# Designing a nanobody against a YncE family protein

Target, a YncE family protein from Mycobacteriales (possibly a single domain): MIEAETLTVTDTIAAGRSPHDVAVDPSTRTAFVPNADDGTVSVIDLETLTVTDTLRVGKQPYGATVDPNNHTAYVVNVADDSVSVIER

Starting nanobody binder, numbered sequentially along its chain: QVQLQESGGGLVQPGGSLRLSCIASGRGLNILIMGWFRQVPGKERTFVSGITWSGGTTYYVNSVKGRFTISRDRAKNTVYLQMNSLKPEDTAVYYCAALLYSELGPYWGQGTQVTVSS

Backbone model:
């Protein structure tokens, strides 16, 4: 379980991260695409290339990562200083 | 406006190798993911492999793991599929696919034929 109550935008920006980076779970062939302007994450089935869900998260979701062991996605909401946890 | 151009298909004997390439071009090209699909006549197009553009995370259908390797050259907007240990079951038209940030797509190439025959 990863929890972060505060993330500084400066640290994220200083790392040179590309906005809207997708996170992929290779074993489930699922992608999570942050939609910063909407406060949502698109869930994509990579075998069909279709959006299967659109989930509400925090303000300005910027990056995502997936734990390959439990298939949990973590989305950083830079305007809220929060992390959304997306579980199967 | 977004065009995908495959190349590298052909005829090869079982156990052989081929390398496919796909170049993406167009205005406002913000690639999120590129990948490969294949289609056998009379069947639906099925997933083969994909790669995230920024992070380079690769994923494969189980039947090609260990034999196929996907890679990309971000400077050339090009994705590659190295296909080794080819089997007759790999015979298909191979399509390049792309998802973009602003307009997810999918966007498709015209296909390149791969034939594995003894």
């Amino acid at each position: 379980m990863i929890e972060a109550e505060t993330l500084t935008v400066t640290d994220t920006i200083a790392a040179g991260r590309s906005p809207h980076d997708v996170a992929v779970d290779p074993s489930t062939r699922t992608a999570f695409v942050p939609n910063a302007d909407d406060g949502t994450v698109s869930v994509i089935d990579l075998e069909t290339l279709t959006v299967t869900d659109t989930l509400r998260v925090g303000k300005q979701p910027y990056g995502a990562t997936v734990d390959p062991n439990n298939h949990t996605a973590y989305v950083v909401n830079v305007a809220d200083d929060s992390v959304s946890v997306i579980e199967r | 406006q977004v065009q995908l151009q495959e190349s590298g298909g052909g005829l090869v004997q079982p156990g052989g190798s081929l390398r496919l390439s796909c170049i993406a071009s167009g205005r406002g090209l913000n690639i999120l993911i590129m990948g490969w699909f294949r289609q056998v006549p009379g069947k639906e197009r099925t997933f083969v492999s994909g790669i995230t553009w920024s992070g380079g995370t690769t994923y494969y259908v189980n039947s090609v793991k260990g034999r196929f390797t996907i890679s990309r050259d971000r400077a050339k907007n090009t994705v590659y599929l190295q296909m080794n240990s080819l089997k007759p079951e790999d015979t298909a038209v191979y399509y390049c696919a792309a998802l973009l940030y602003s307009e997810l797509g999918p966007y498709w190439g015209q296909g390149t034929q791969v034939t594995v025959s003894s």

All structures and binding outcomes here are computed predictions that only experiments could confirm.

## Variant 1

Problem: Could Ser54→Pro (CDR2) and Leu99→Tyr (CDR3) cost the binder some grip?

Solution: Yes, the predicted grip loosens sharply, and no reliable pose emerges. Originally, Ser54 hydrogen-bonds to target Asp21, and Leu99 rests against target Ile44 and Leu49. Proline cannot donate that bond, and tyrosine may crowd its hydrophobic neighbors. The starting design remains the reference, meaning the best so far.

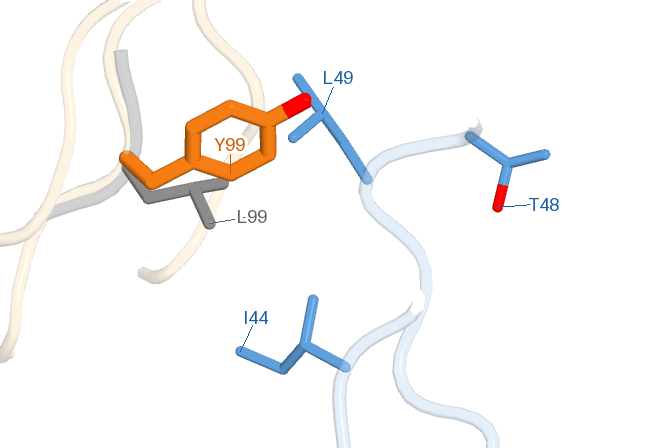
Leu99→Tyr overlaid on the reference pose, with the old side chain gray, the new one orange, and target Ile44, Thr48 and Leu49 blue. Throughout, dashed lines are the polar contacts of just the one model drawn; the text counts only contacts that most of the models share.

## Variant 2

Problem: Is a variant with Ser54→Asn and Thr57→Asp, both in CDR2, likely to gain or lose affinity?

Solution: Likely neither; predicted affinity holds. Asn54 gives up serine's bond to target Asp21 and only grazes His20. Asp57 loses threonine's faint contact with target Val24 and Pro26. These contacts appear dispensable, and the reference stands.

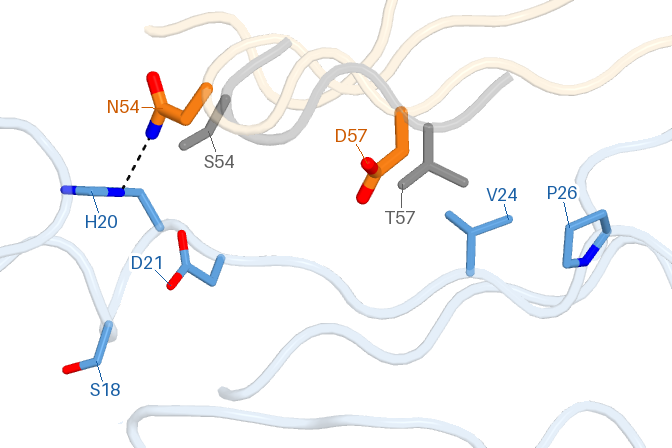
Ser54→Asn and Thr57→Asp near target His20, Asp21, Val24 and Pro26.

## Variant 3

Problem: Is binding better after Leu32→Phe (CDR1) and Tyr59→Phe (CDR2), or not?

Solution: It is predicted to be much worse, with no dependable pose, so both are dropped. In the reference, Leu32 fits against target Val22 and Val33, while Tyr59 covers target Val24, Pro26 and Leu46. Added bulk at 32 or the missing hydroxyl at 59 could be responsible.

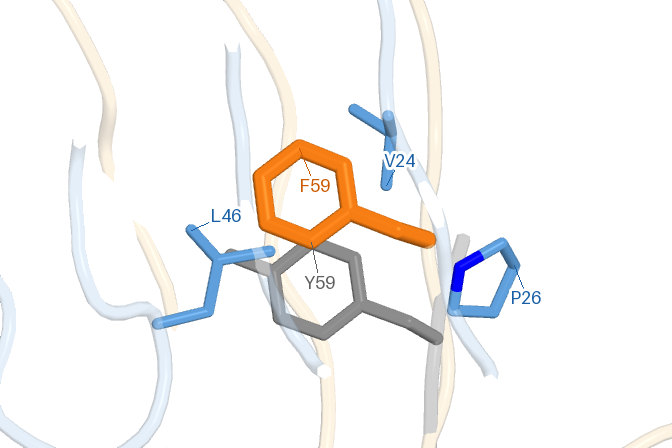
Tyr59→Phe beside target Val24, Pro26 and Leu46.

## Variant 4

Problem: With Ser54→Asn and Thr57→Val, would the binder hold on more firmly?

Solution: No, about as firmly as before, by prediction. Asn54 again trades the bond to target Asp21 for a brush with His20. Valine, threonine's nonpolar counterpart, makes fuller contact with target Val24, yet the pair fares like variant 2. Position 57 seems tolerant, and the reference is unchanged.

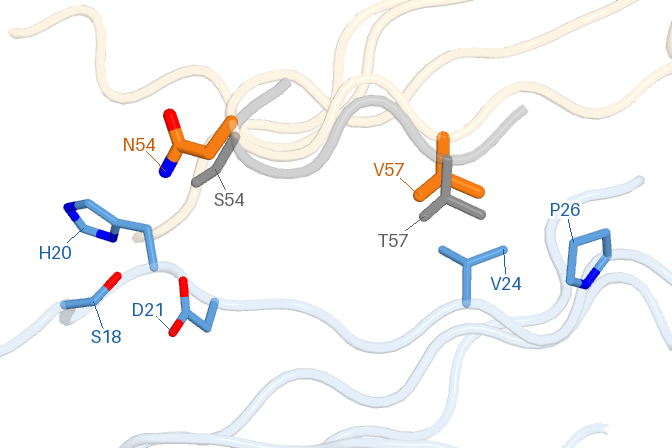
Ser54→Asn and Thr57→Val near target His20, Asp21, Val24 and Pro26.

## Variant 5

Problem: Were the binder to carry Tyr59→Glu and Tyr101→Trp (CDR3), how would it fare?

Solution: Likely far worse than the reference, which stays. No trustworthy pose is found. Glutamate replaces a ring with a charge at the target's nonpolar Val24, Pro26 and Leu46, a plausible mismatch. Tryptophan also removes the hydroxyl of Tyr101, which lies against target His20 and hydrogen-bonds to its backbone.

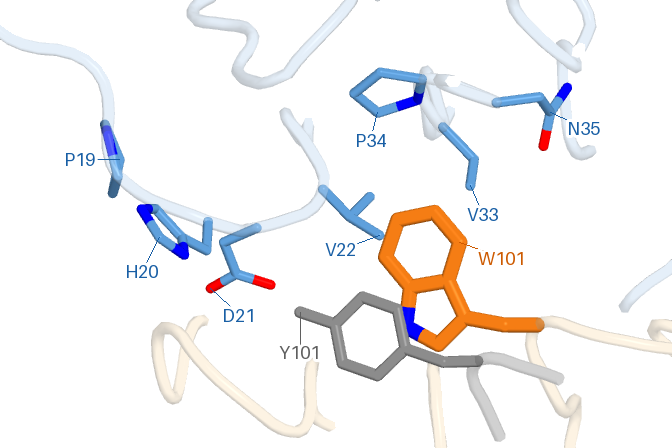
Tyr101→Trp near target His20, Asp21, Val22 and Val33.

## Variant 6

Problem: Do Ile33→Phe (CDR1) and Ala97→Met (CDR3) improve binding?

Solution: No, they make predicted binding much worse and leave the pose uncertain. In the reference, Ile33 meets target Val22, and Ala97 just reaches target Leu49. Both replacements are hydrophobic but larger, so crowding is a possible cause. Neither is kept.

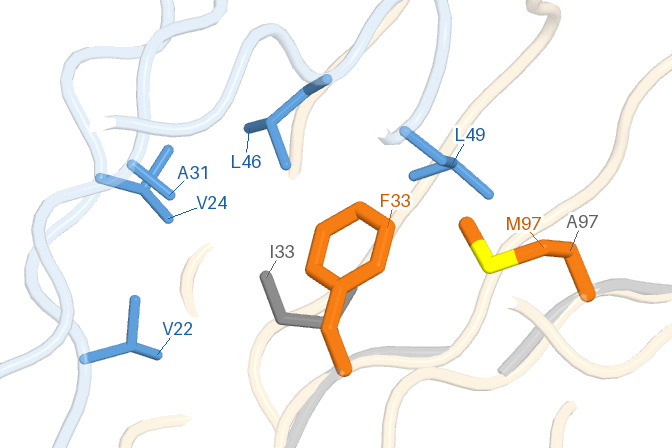
Ile33→Phe and Ala97→Met overlaid on the reference pose, near target Val22, Leu46 and Leu49.

## Variant 7

Problem: Could Tyr59→Arg and Tyr101→Pro weaken the binder's grip?

Solution: Yes, the modelled grip loosens greatly, with no settled pose. Arginine brings charge where Tyr59 covers target Val24, Pro26 and Leu46. Proline removes the bond to target His20 and constrains the CDR3 backbone. Either could be costly, and both are discarded.

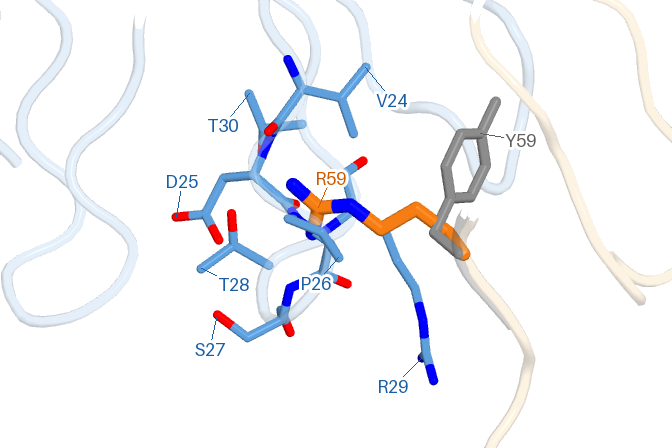
Tyr59→Arg overlaid on the reference pose, near target Val24, Asp25, Pro26 and Arg29.

## Variant 8

Problem: Is the Leu32→Phe and Tyr101→Val variant likely to gain or lose affinity?

Solution: Likely to lose a great deal; it has no reliable pose and is set aside. Valine cannot reproduce tyrosine's hydrogen bond to target His20. Phe32 is shared with variant 3, which suggests, without proving, that a ring fits poorly against target Val22 and Val33.

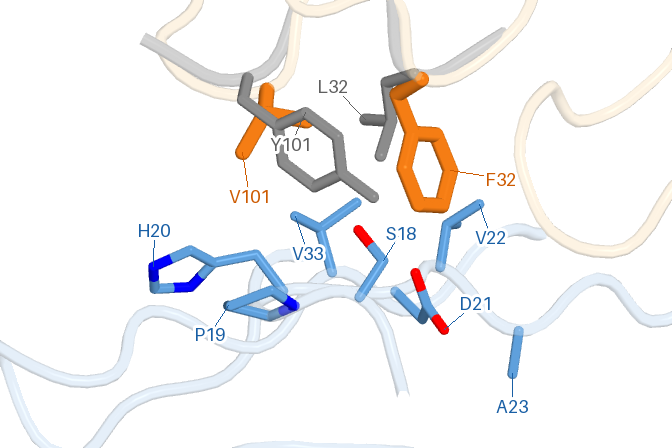
Leu32→Phe and Tyr101→Val overlaid on the reference pose, near target His20, Val22 and Val33.

## Variant 9

Problem: Is binding better after Tyr59→Trp and Leu100→Val (CDR3), or not?

Solution: Better, the prediction says, and this becomes the reference. Trp59 covers the same target Val24, Pro26 and Leu46, and its broader ring may suit that nonpolar surface. Position 100 makes no lasting contact before or after, though an indirect contribution is possible.

Elsewhere, the binder's Tyr101 gains contact with target Val33, and its Leu104 with target Val51. Binder Ser54 loses its bond to target Asp21, and binder Leu99 and Trp108 leave target Leu49.

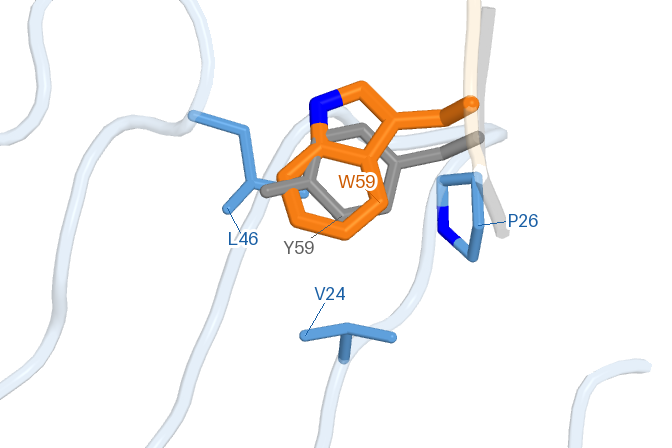
Tyr59→Trp beside target Val24, Pro26 and Leu46.

## Variant 10

Problem: With Ile33→Trp and Ser54→Tyr, would the binder hold on more firmly?

Solution: No, far less firmly by prediction, and no convincing pose appears. In the reference, Ile33 now touches target Val22 and Leu49, while Ser54 rests against target Asp21. Large rings may not fit where these smaller side chains sit. Variant 9 remains the reference.

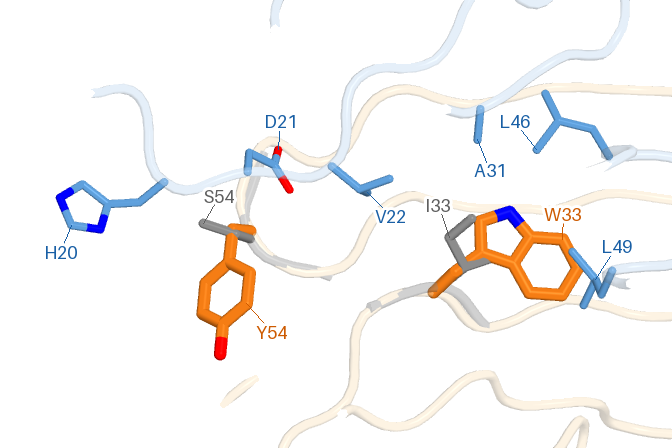
Ile33→Trp and Ser54→Tyr overlaid on the reference pose, near target Asp21, Val22 and Leu49.

## Variant 11

Problem: Were the binder to carry Thr57→Glu and Leu104→Arg (CDR3), how would it fare?

Solution: Likely better than the reference, which it replaces. Glu57 keeps threonine's contact with target Val24. Where Leu104 simply leans on target Val51, Arg104 forms a backbone-to-backbone hydrogen bond with that strand residue. This bond may anchor CDR3, but it does not use arginine's charge, and neither substitution is tested alone.

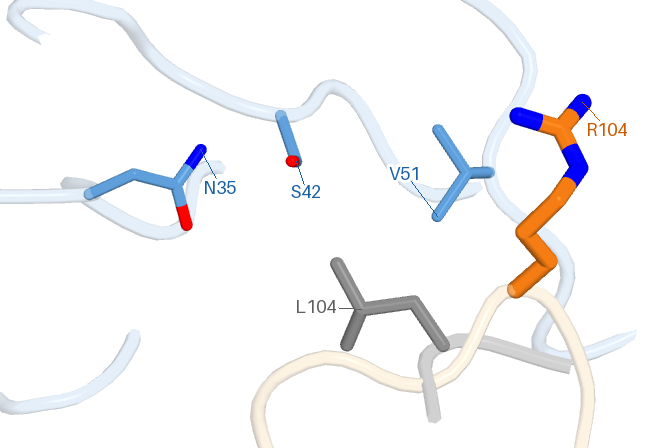
Leu104→Arg near target Asn35, Ser42 and Val51.

## Variant 12

Problem: Do Ile33→Pro and Trp59→Met improve binding?

Solution: No, computed binding is much worse, without a dependable pose. Proline may distort CDR1 where Ile33 meets target Val22 and Leu49. Methionine is nonpolar but lacks the flat face tryptophan lays over target Val24, Pro26 and Leu46. Variant 11 remains the reference.

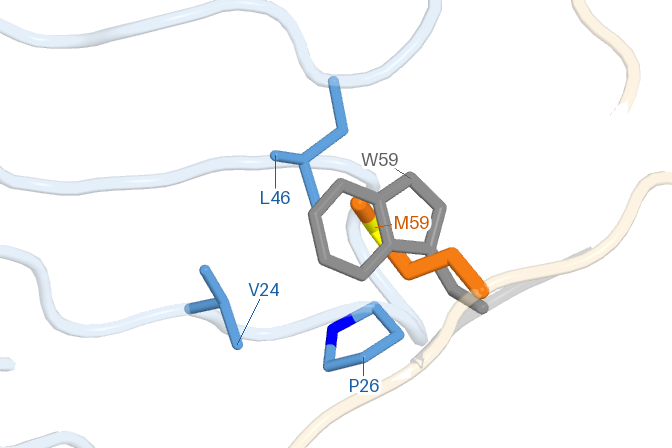
Trp59→Met overlaid on the reference pose, beside target Val24, Pro26 and Leu46.

## Variant 13

Problem: Could Ser54→Asn and Tyr101→Ile cost the binder some grip?

Solution: No, the predicted grip tightens, making this the new reference. Ser54 has no stable contact by this stage, whereas Asn54 hydrogen-bonds to target Asp21. Ile101 gives up tyrosine's contact with target Val33, and binder Thr52 leaves target Val24. The new bond may explain the gain, but Asn54 does not form it in variants 2 and 4, so its value probably depends on the surrounding residues.

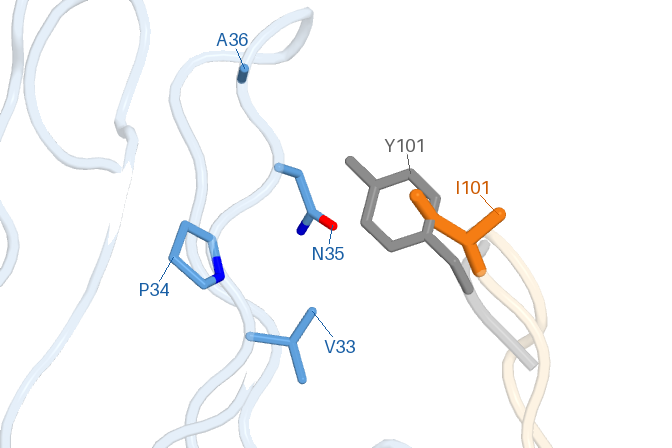
Tyr101→Ile near target Val33, Pro34 and Asn35.

## Variant 14

Problem: Is a variant with Leu29→Ser (CDR1) and Val100→Leu likely to gain or lose affinity?

Solution: Likely neither; affinity probably holds, and the reference stays. Neither position contacts the target consistently, before or after. Restoring Leu100 at no apparent cost hints that Trp59 drives the gain in variant 9.

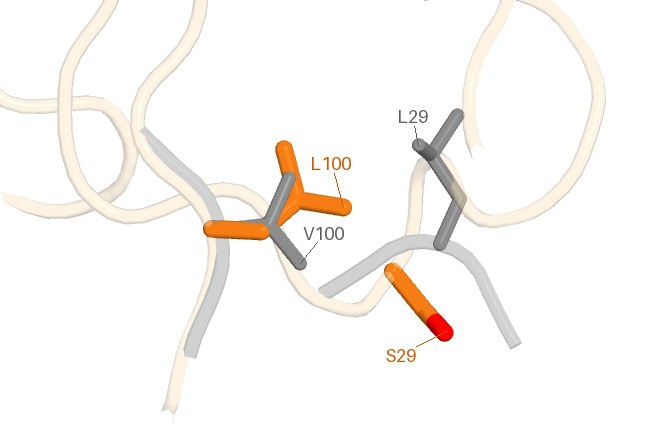
Leu29→Ser and Val100→Leu, with no target residue close enough to draw.

## Variant 15

Problem: Is binding better after Leu29→Ser and Asn30→Asp, both in CDR1, or not?

Solution: Not better; it is predicted to be essentially unchanged. Old and new side chains alike lack a lasting target contact, which may be why the added polarity and charge matter little. Neither substitution is carried forward.

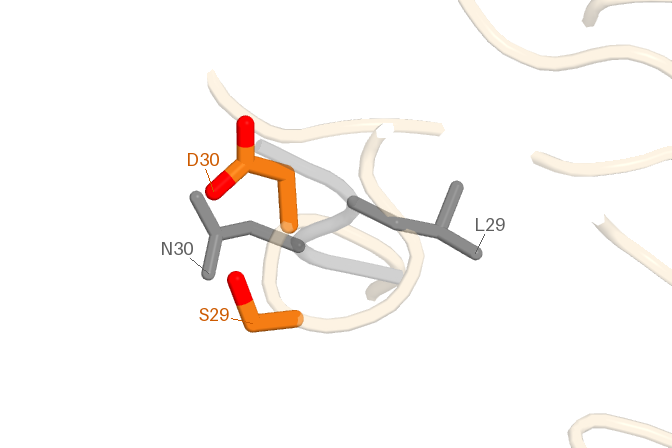
Leu29→Ser and Asn30→Asp, with the old binder overlaid on the new pose and no target residue close enough to draw.

## Variant 16

Problem: With Leu32→Asp and Leu99→Phe, would the binder hold on more firmly?

Solution: No, it is expected to hold far less firmly, and the pose shifts. Asp32 keeps target Val33 but loses Val22, and its charge probably suits that nonpolar surface poorly. Phe99 keeps target Ile44 and also reaches Val51, perhaps displacing binder Arg104, which loses both its bond and its packing there. Binder Pro106 leaves target Leu49. Binder Thr52 and Ile101 gain contacts with target Val24 and Val33, respectively, but these evidently do not compensate. The reference stands.

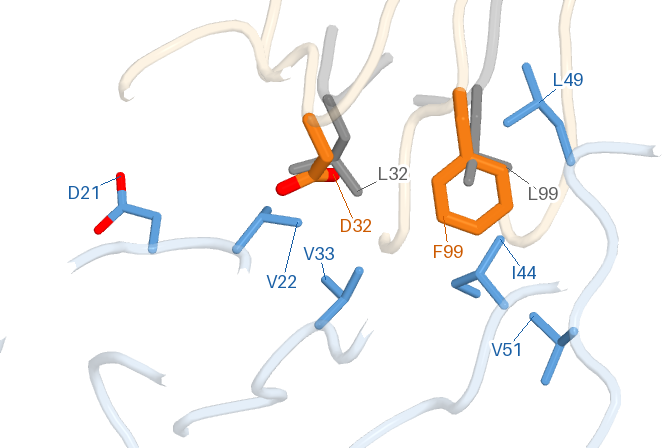
Leu32→Asp and Leu99→Phe near target Val22, Val33, Ile44 and Val51.

## The final design

Variant 13 is the best overall, with a confidently modelled interface and far better predicted binding than the start. It carries Ser54→Asn, Thr57→Glu, Tyr59→Trp, Leu100→Val, Tyr101→Ile and Leu104→Arg.

Final sequence: QVQLQESGGGLVQPGGSLRLSCIASGRGLNILIMGWFRQVPGKERTFVSGITWNGGETWYVNSVKGRFTISRDRAKNTVYLQMNSLKPEDTAVYYCAALVISERGPYWGQGTQVTVSS

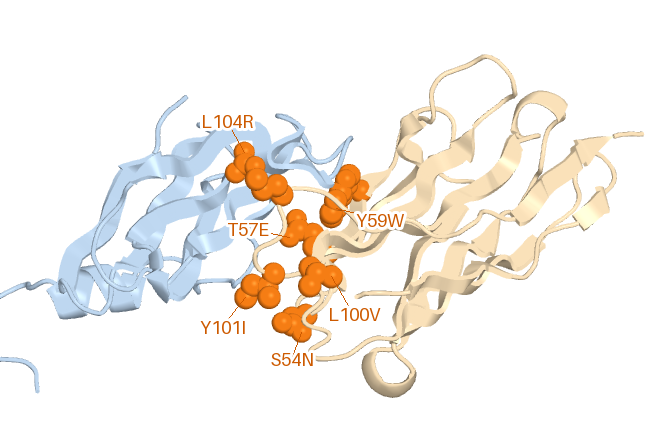
The final complex, with the target pale blue, the binder pale orange and side chains that differ from the start as orange spheres.

## What this target wants

The predictions favor close-fitting hydrophobic side chains over a largely nonpolar surface. The binder's Leu32 and Ile33 cover target Val22, Val33 and Leu49, and its Leu99 meets target Ile44. Binder Pro106 adds contact with target Leu49, and framework Phe37 and Phe47 lie against the target's Glu47 to Leu49 stretch. At binder position 59 the predictions favor tryptophan, which spans target Val24, Pro26 and Leu46 and, in the final model, hydrogen-bonds to the Leu46 backbone.

Hydrogen bonds from binder Asn54 to target Asp21, and from the backbone of binder Arg104 to target Val51, also accompany predicted gains. Binder positions 29, 30, 57 and 100 appear tolerant, and 101 need not be aromatic.

The predictions disfavor aromatic rings at binder positions 32, 33 and 99, charge at 32 or 59, phenylalanine or methionine at 59, and proline at 33, 54 or 101. Every substitution is tested in a pair, so each individual preference remains an inference.